Student: The target is an arylesterase from Gemmatimonadota, possibly just one domain of it: MRQMLKGMSLLVAVSACGQAAQTDSRAAGETRASTDAAAPAPGSDRTILFIGTSLTAGLGLEPEQSYPALIQERINSAELSYRVVNAGVSGETSAGALGRLAWLLRQPMDIVVIETGANDGLRALSVNTMRANIDSIITRVKKAHPAARIVLVGMEAPTNLGVRYTGRFREVYPDLAEEHDVTLVPFLLDGVAAQPALNQGDGVHPNEAGARILADNVWKVLRPLLR

The starting binder is this nanobody: QVQLQESGGGLVQAGGSLRLSCTYSGQISSIFIMGWFRQAPGKERETVATIDSYDGSTQYADAVKGRFTISRDNAKDTVYLEMNSLKPEDTAVYYCASSGFDPDLGLTINWGQGTQVTVSS

The predicted pose of the binder on its target:
Amino acid sequence: MRQMLKGMSLLVAVSACGQAAQTDSRAAGETRASTDAAAPAPGSDRTILFIGTSLTAGLGLEPEQSYPALIQERINSAELSYRVVNAGVSGETSAGALGRLAWLLRQPMDIVVIETGANDGLRALSVNTMRANIDSIITRVKKAHPAARIVLVGMEAPTNLGVRYTGRFREVYPDLAEEHDVTLVPFLLDGVAAQPALNQGDGVHPNEAGARILADNVWKVLRPLLR
Amino acid sequence: QVQLQESGGGLVQAGGSLRLSCTYSGQISSIFIMGWFRQAPGKERETVATIDSYDGSTQYADAVKGRFTISRDNAKDTVYLEMNSLKPEDTAVYYCASSGFDPDLGLTINWGQGTQVTVSS
Repeated sequence: MRQMLKGMSLLVAVSACGQAAQTDSRAAGETRASTDAAAPAPGSDRTILFIGTSLTAGLGLEPEQSYPALIQERINSAELSYRVVNAGVSGETSAGALGRLAWLLRQPMDIVVIETGANDGLRALSVNTMRANIDSIITRVKKAHPAARIVLVGMEAPTNLGVRYTGRFREVYPDLAEEHDVTLVPFLLDGVAAQPALNQGDGVHPNEAGARILADNVWKVLRPLLR
Repeated sequence: QVQLQESGGGLVQAGGSLRLSCTYSGQISSIFIMGWFRQAPGKERETVATIDSYDGSTQYADAVKGRFTISRDNAKDTVYLEMNSLKPEDTAVYYCASSGFDPDLGLTINWGQGTQVTVSS
């Protein structure tokens, strides 16, 4: 049986953000792939799928400046065979992430990084509903891809929603990580939140320097999972 | 700081309609979400409807879907809540709010003073 490089996986991720069905002029690096009596295609990279919000999408940055793209650079520098797929959607709530999950599950994923809930907090939506949505995302990923490793990325709610709301919001992430035995990034914006020098003019979306710190926060948790 | 002023509350019969308005002004670093919240006596404040400042996408509490519509008029710096098919359980103080960045407080929600809506049976 020939093994084919899953280059088709890249097509899904690049096109997911409302692009027309086809665009050849934005070629990412080609992928390759497989095993056979004929010369094999180059081996398949394993896939790291980033499901997230504007923070993952890299709103206001060039695509290569997003923290998932910076993680790809570190993977390349470490000579590892993983391909990062950025599936960030600006403005997306946990319900939105869950709603598109069936489509995302149709591609390979060896590691899934789940970054959602920030927009639920901005809308002061029910913490219990957000928790249920993230729980469902994790459960459905495990069912569809039982060998995949999952990384859950922690977030915080607006500070003046009161101690009960903000405390419950914060605890969703470590609680679900423990419940599902998945890896936790405690807080994506650690060292970046509320730092004007590290954020764009809106004060909340990281600039290029801030994105490097987001990449550091994720990389230190992600790197031990890579082979 | 952002100032939020609600208007349009009042007394209405069950099955009736009201339109709430919220005008915002003042200084803010950024606003991401505008919304309407409500608080009935003895209950916690709950989200009713929200609208994204960038792309206009909306979300609604289940209890109001199909009956309430949030919209905005950027030229007037105003957000509306159209409330139709009102029920006695919709009785509450309705608050306009904005989620945004404050240079001193970080990511916060700013609240209006509230407007009473009373739905009689």

How does it sit?

Tutor: The structures and binding outcomes here are all computed, not measured. With residues numbered sequentially along each chain, the binder's CDR2 and nearby framework meet the target's Arg123, Ala124 and Leu125. CDR3 lies against Leu122 and follows the target loop from Pro158 to Leu161, making backbone hydrogen bonds. The binder's Phe32 and Phe101 reach the loop around the target's Val204. Each mutant is built on the best design so far, the reference, and compared with it.

Student: What happens with threonine 50 to valine plus threonine 58 to tyrosine in the binder?

Tutor: That mutant is inferior by the score. Thr50 hydrogen-bonds to the target's Arg123, while Thr58 has no consistent partner. With both changed, the binder cannot be placed reliably. Valine resembles threonine but lacks its hydroxyl, a plausible cause, though the mutations aren't separated.

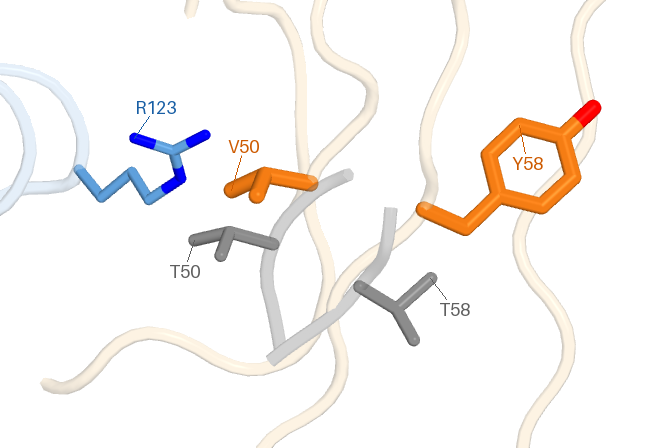
Threonine 50 to valine and threonine 58 to tyrosine with the target's Arg123, showing old side chains gray, new ones orange and target residues blue. Each close-up shows one of several predicted models, with close polar atoms joined by dashes; only those that persist from model to model count as bonds in the text.

Student: And phenylalanine 32 to valine?

Tutor: It comes out far ahead in the prediction and becomes the reference. In CDR1, Phe32 rests against the target's Asp202 and Val204, whereas valine touches Val204 and His205. The binder's Tyr54 gains a hydrogen bond to Asp202 and contact with His205, and its Phe101 trades Val204 for Ala194. The smaller side chain may let its neighbours settle against this loop.

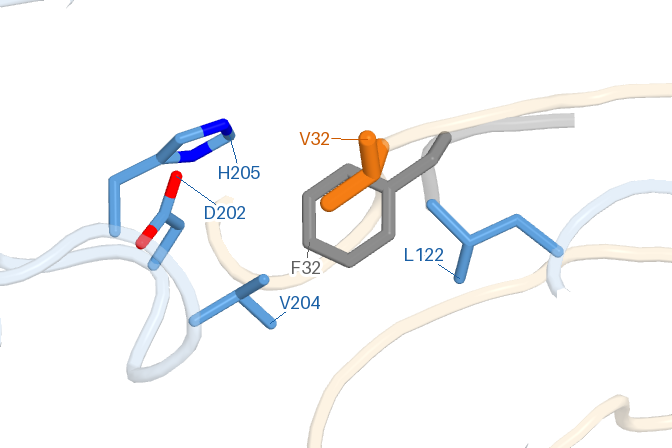
Phenylalanine 32 to valine, with the target's Leu122, Asp202, Val204 and His205.

Student: What about serine 99 to phenylalanine with threonine 108 to isoleucine?

Tutor: The pair is predicted to be very harmful. Both lie in CDR3, where Ser99 hydrogen-bonds to the backbone of the target's Leu122 and Thr108 touches its Asn160. The mutant has no dependable placement. Phenylalanine cannot make serine's bond and may crowd the site, but either mutation could contribute.

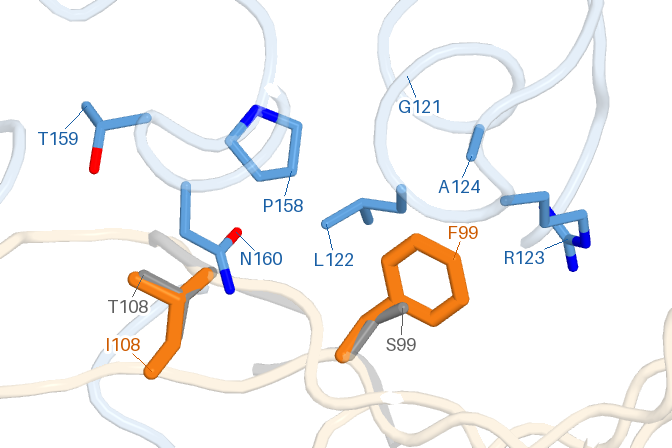
Serine 99 to phenylalanine and threonine 108 to isoleucine, with target residues including Leu122 and Asn160.

Student: Glycine 100 to glutamate, together with leucine 105 to glutamine?

Tutor: This mutant falls far behind in the prediction. Gly100 grazes the target's Val204, while glutamate finds no lasting partner. Position 105 keeps its backbone hydrogen bond to the target's Thr159, but the binder's Val32 loses His205. Perhaps CDR3 needs glycine's flexibility, though these contacts don't establish a cause.

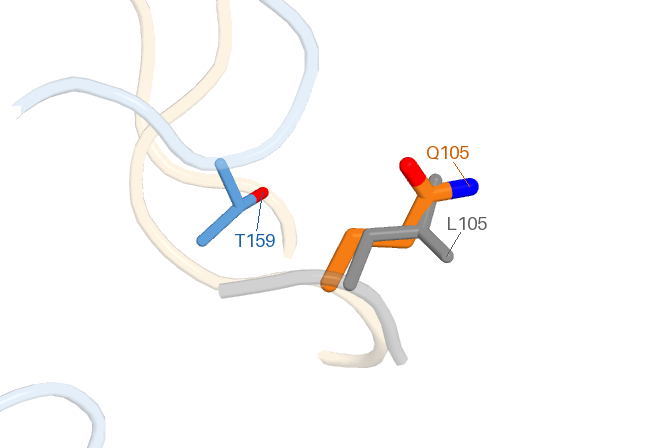
Leucine 105 to glutamine, with the target's Thr159.

Student: How does tyrosine 54 to arginine fare?

Tutor: By the score, it is greatly inferior. Tyr54, in CDR2, lies against the target's Leu59 and His205 and hydrogen-bonds to Asp202. Arginine keeps Leu59, forms a salt bridge with Asp202 and hydrogen-bonds to His205. Elsewhere, the binder's Phe101 gains Pro196 and its Val32 loses His205. The ring may simply fit better, and a new salt bridge guarantees nothing.

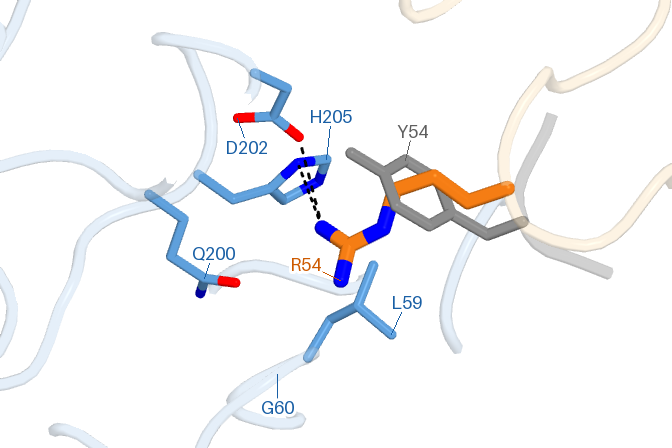
Tyrosine 54 to arginine, with target residues including Leu59, Asp202 and His205.

Student: And isoleucine 109 to asparagine?

Tutor: A very harmful change, the prediction says. Ile109 nestles among the target's Ala124, Pro158 and Leu161, with its backbone hydrogen-bonded to Asn160. With asparagine, no trustworthy arrangement emerges. A polar amide is probably a poor match for that hydrophobic patch.

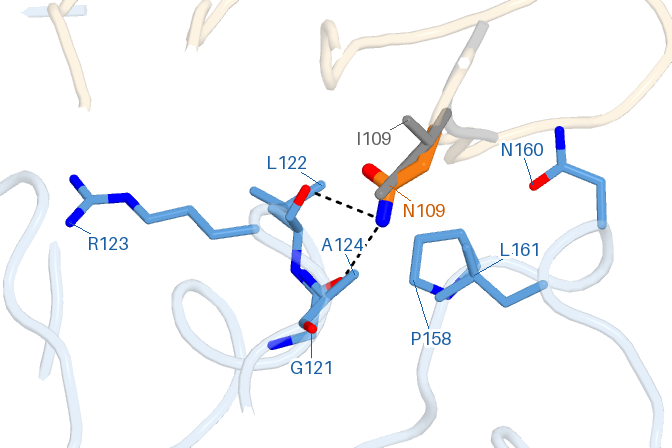
Isoleucine 109 to asparagine, with target residues including Ala124, Pro158 and Leu161.

Student: What about serine 57 to glycine with threonine 108 to isoleucine?

Tutor: This mutant is superior by the score, so the reference takes both mutations. Position 57 has no regular target contact either way, and position 108 still touches the target's Asn160. The binder's Phe101 gains Pro196, but neither mutation can be credited alone. Since Ile108 is tolerated here, Phe99 looks the likelier problem in the earlier pair.

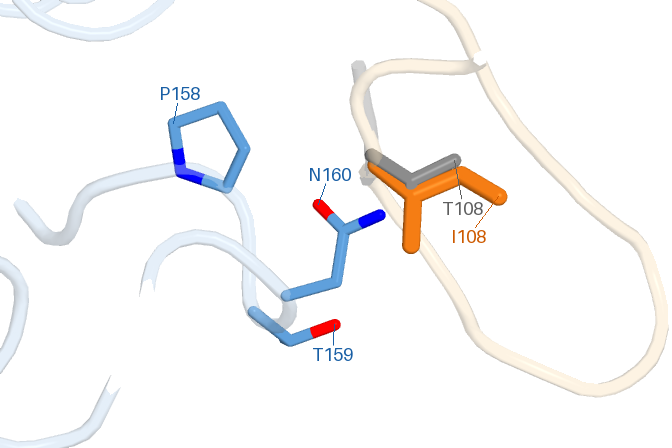
Threonine 108 to isoleucine, with the target's Pro158, Thr159 and Asn160.

Student: Threonine 50 to isoleucine, plus tyrosine 54 to phenylalanine?

Tutor: Together they come out far behind in the prediction. Each removes a hydroxyl. Ile50 still touches the target's Arg123 but cannot hydrogen-bond to it, and Phe54 keeps Leu59 and His205 but loses Asp202. The binder's Phe37 also leaves Ala124. Either lost bond could matter, and this result echoes the Val50 mutant.

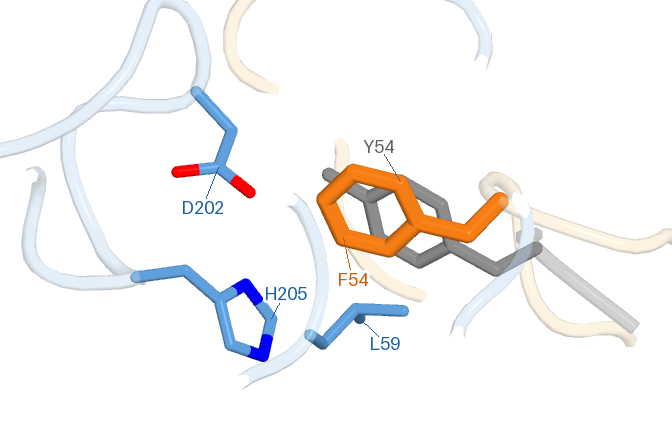
Tyrosine 54 to phenylalanine, with the target's Leu59, Asp202 and His205.

Student: What does aspartate 55 to tryptophan do?

Tutor: It is predicted to be harmless but no real help, so the reference stands. Asp55 only brushes the target's Ser90, and tryptophan makes fuller contact with it. A large ring presumably gains little against a small polar residue.

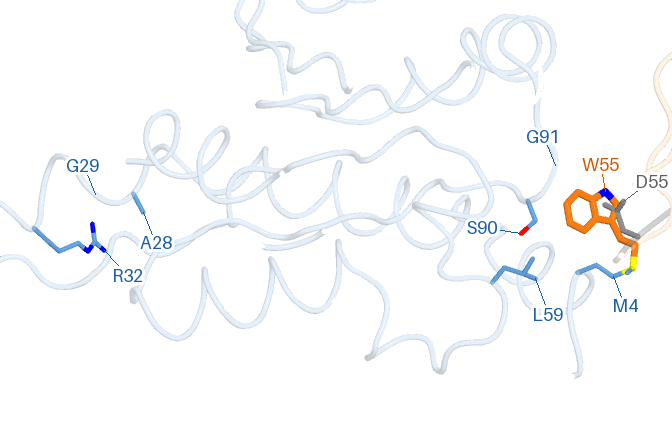
Aspartate 55 to tryptophan, with target residues including Leu59, Ser90 and Gly91.

Student: And isoleucine 108 to leucine?

Tutor: Leucine is inferior by the score. It still touches the target's Asn160, but the binder's Phe101 loses Pro196 and its Leu105 loses the backbone bond to Thr159. Isoleucine and threonine both branch at the beta carbon, which favors an extended backbone, so leucine may hold CDR3 in shape less well.

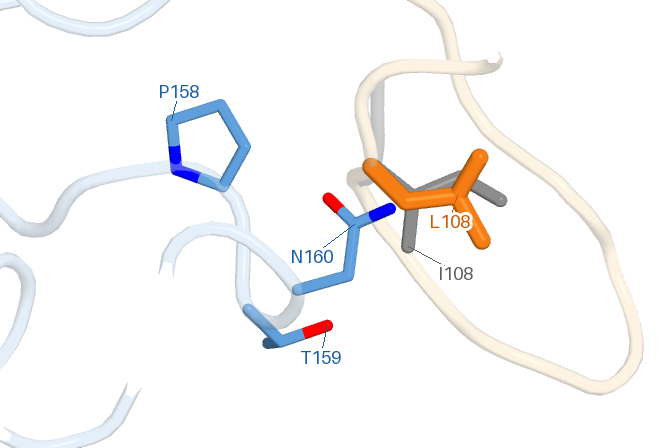
Isoleucine 108 to leucine, with the target's Pro158, Thr159 and Asn160.

Student: How about aspartate 52 to glutamate with leucine 105 to alanine?

Tutor: The pair is predicted to be helpful, and both enter the reference. Asp52 only skims the target's Gly91 and Arg123, but the longer glutamate forms a salt bridge with Arg123. Ala105 keeps the backbone bond to Thr159. The binder's Gln59 gains a hydrogen bond to Gly91's backbone, while its Tyr54 loses His205 and the bond to Asp202, so that bond seems dispensable here. The salt bridge is an appealing explanation, but alanine may contribute too.

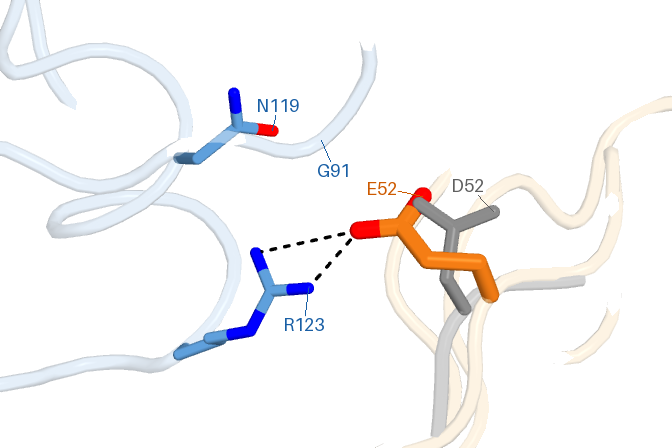
Aspartate 52 to glutamate, with the target's Gly91, Asn119 and Arg123.

Student: Alanine 105 to isoleucine, with isoleucine 108 to leucine?

Tutor: The prediction puts this mutant behind. Ile105 loses the backbone bond to the target's Thr159 and scarcely reaches it, while Leu108 retains Asn160. Leu108 alone also costs that bond, so Ile105 need not be to blame.

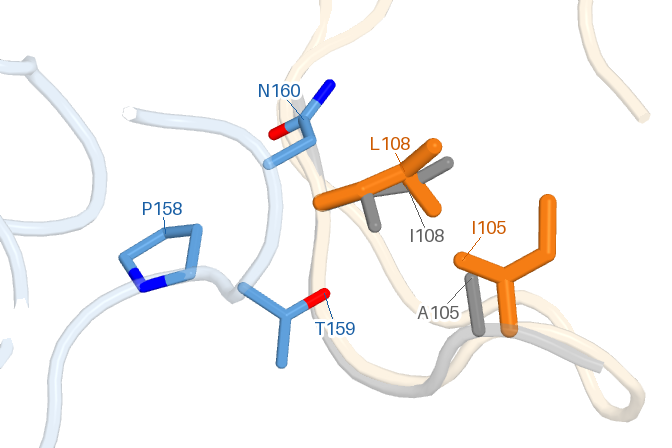
Isoleucine 108 to leucine and alanine 105 to isoleucine, with the target's Pro158, Thr159 and Asn160.

Student: What of serine 29 to threonine?

Tutor: It comes out about level in the prediction and isn't kept. Either residue makes only glancing contact with the target's Gly201 and Asp202, so the extra methyl probably has little to work with.

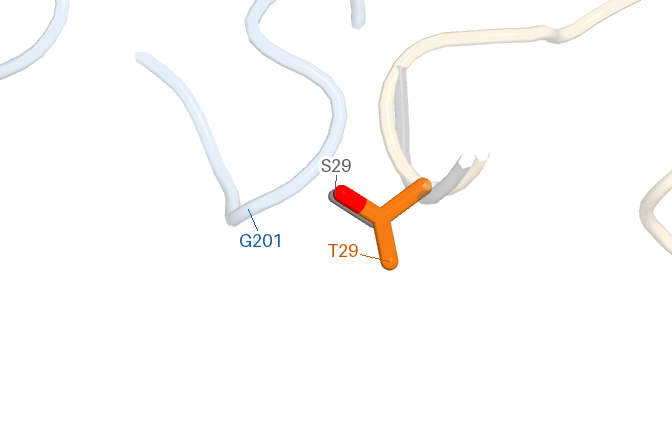
Serine 29 to threonine, with the target's Gly201.

Student: And isoleucine 108 back to threonine?

Tutor: The score is essentially unchanged, and Ile108 stays. Both residues touch the target's Asn160. This fits the idea that beta branching matters more here than hydrophobicity, and cautions against crediting Ile108 for the earlier gain.

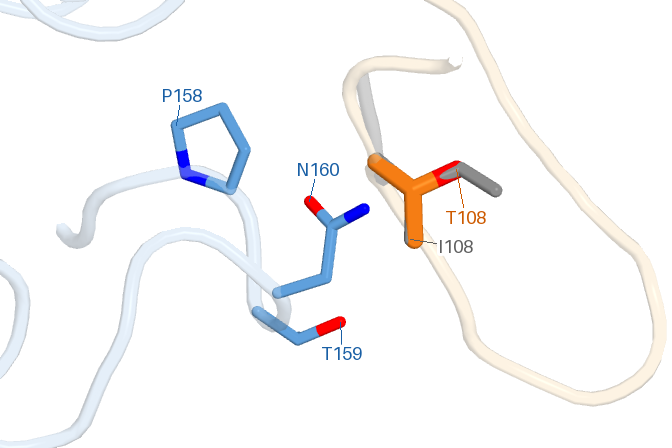
Isoleucine 108 to threonine, with the target's Pro158, Thr159 and Asn160.

Student: Which design is best overall?

Tutor: The one carrying Val32, Glu52, Gly57, Ala105 and Ile108. It is far superior to the start by the score, with a confidently predicted interface: QVQLQESGGGLVQAGGSLRLSCTYSGQISSIVIMGWFRQAPGKERETVATIESYDGGTQYADAVKGRFTISRDNAKDTVYLEMNSLKPEDTAVYYCASSGFDPDAGLIINWGQGTQVTVSS

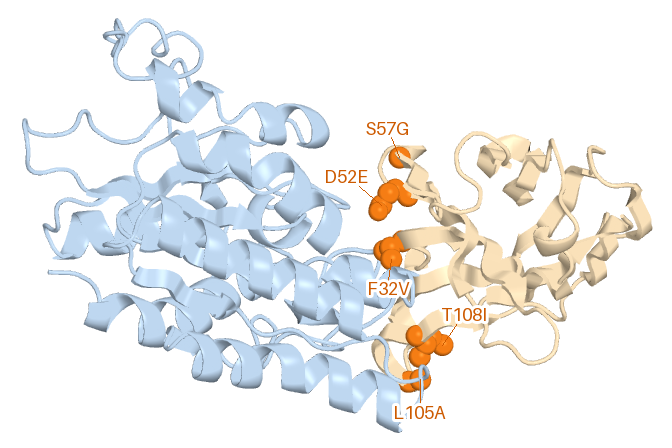
The whole final complex, target pale blue and binder pale orange, with side chains that differ from the start as orange spheres.

Student: So what does this target want from a binder?

Tutor: The predictions favor polar partners for the target's Arg123, namely the binder's Thr50, Glu52 and Gln59, and a small hydrogen-bonding Ser99 beside its Leu122. They favor a CDR3 that bonds to the target's Thr159 and Asn160 through the backbone of binder positions 105, 107 and 109, with a beta-branched residue at 108 and hydrophobic Ile109 against the target's Ala124, Pro158 and Leu161. Compact Val32 suits the target's Val204 loop, Tyr54 its Leu59, and Phe101 its Ala194 and Pro196.

In the binder, they argue against Phe32, Arg54, Leu108 and Asn109. With less certainty, because those mutations come in pairs, they also discourage losing the hydroxyl at 50, adding bulk at 99 or placing glutamate at 100.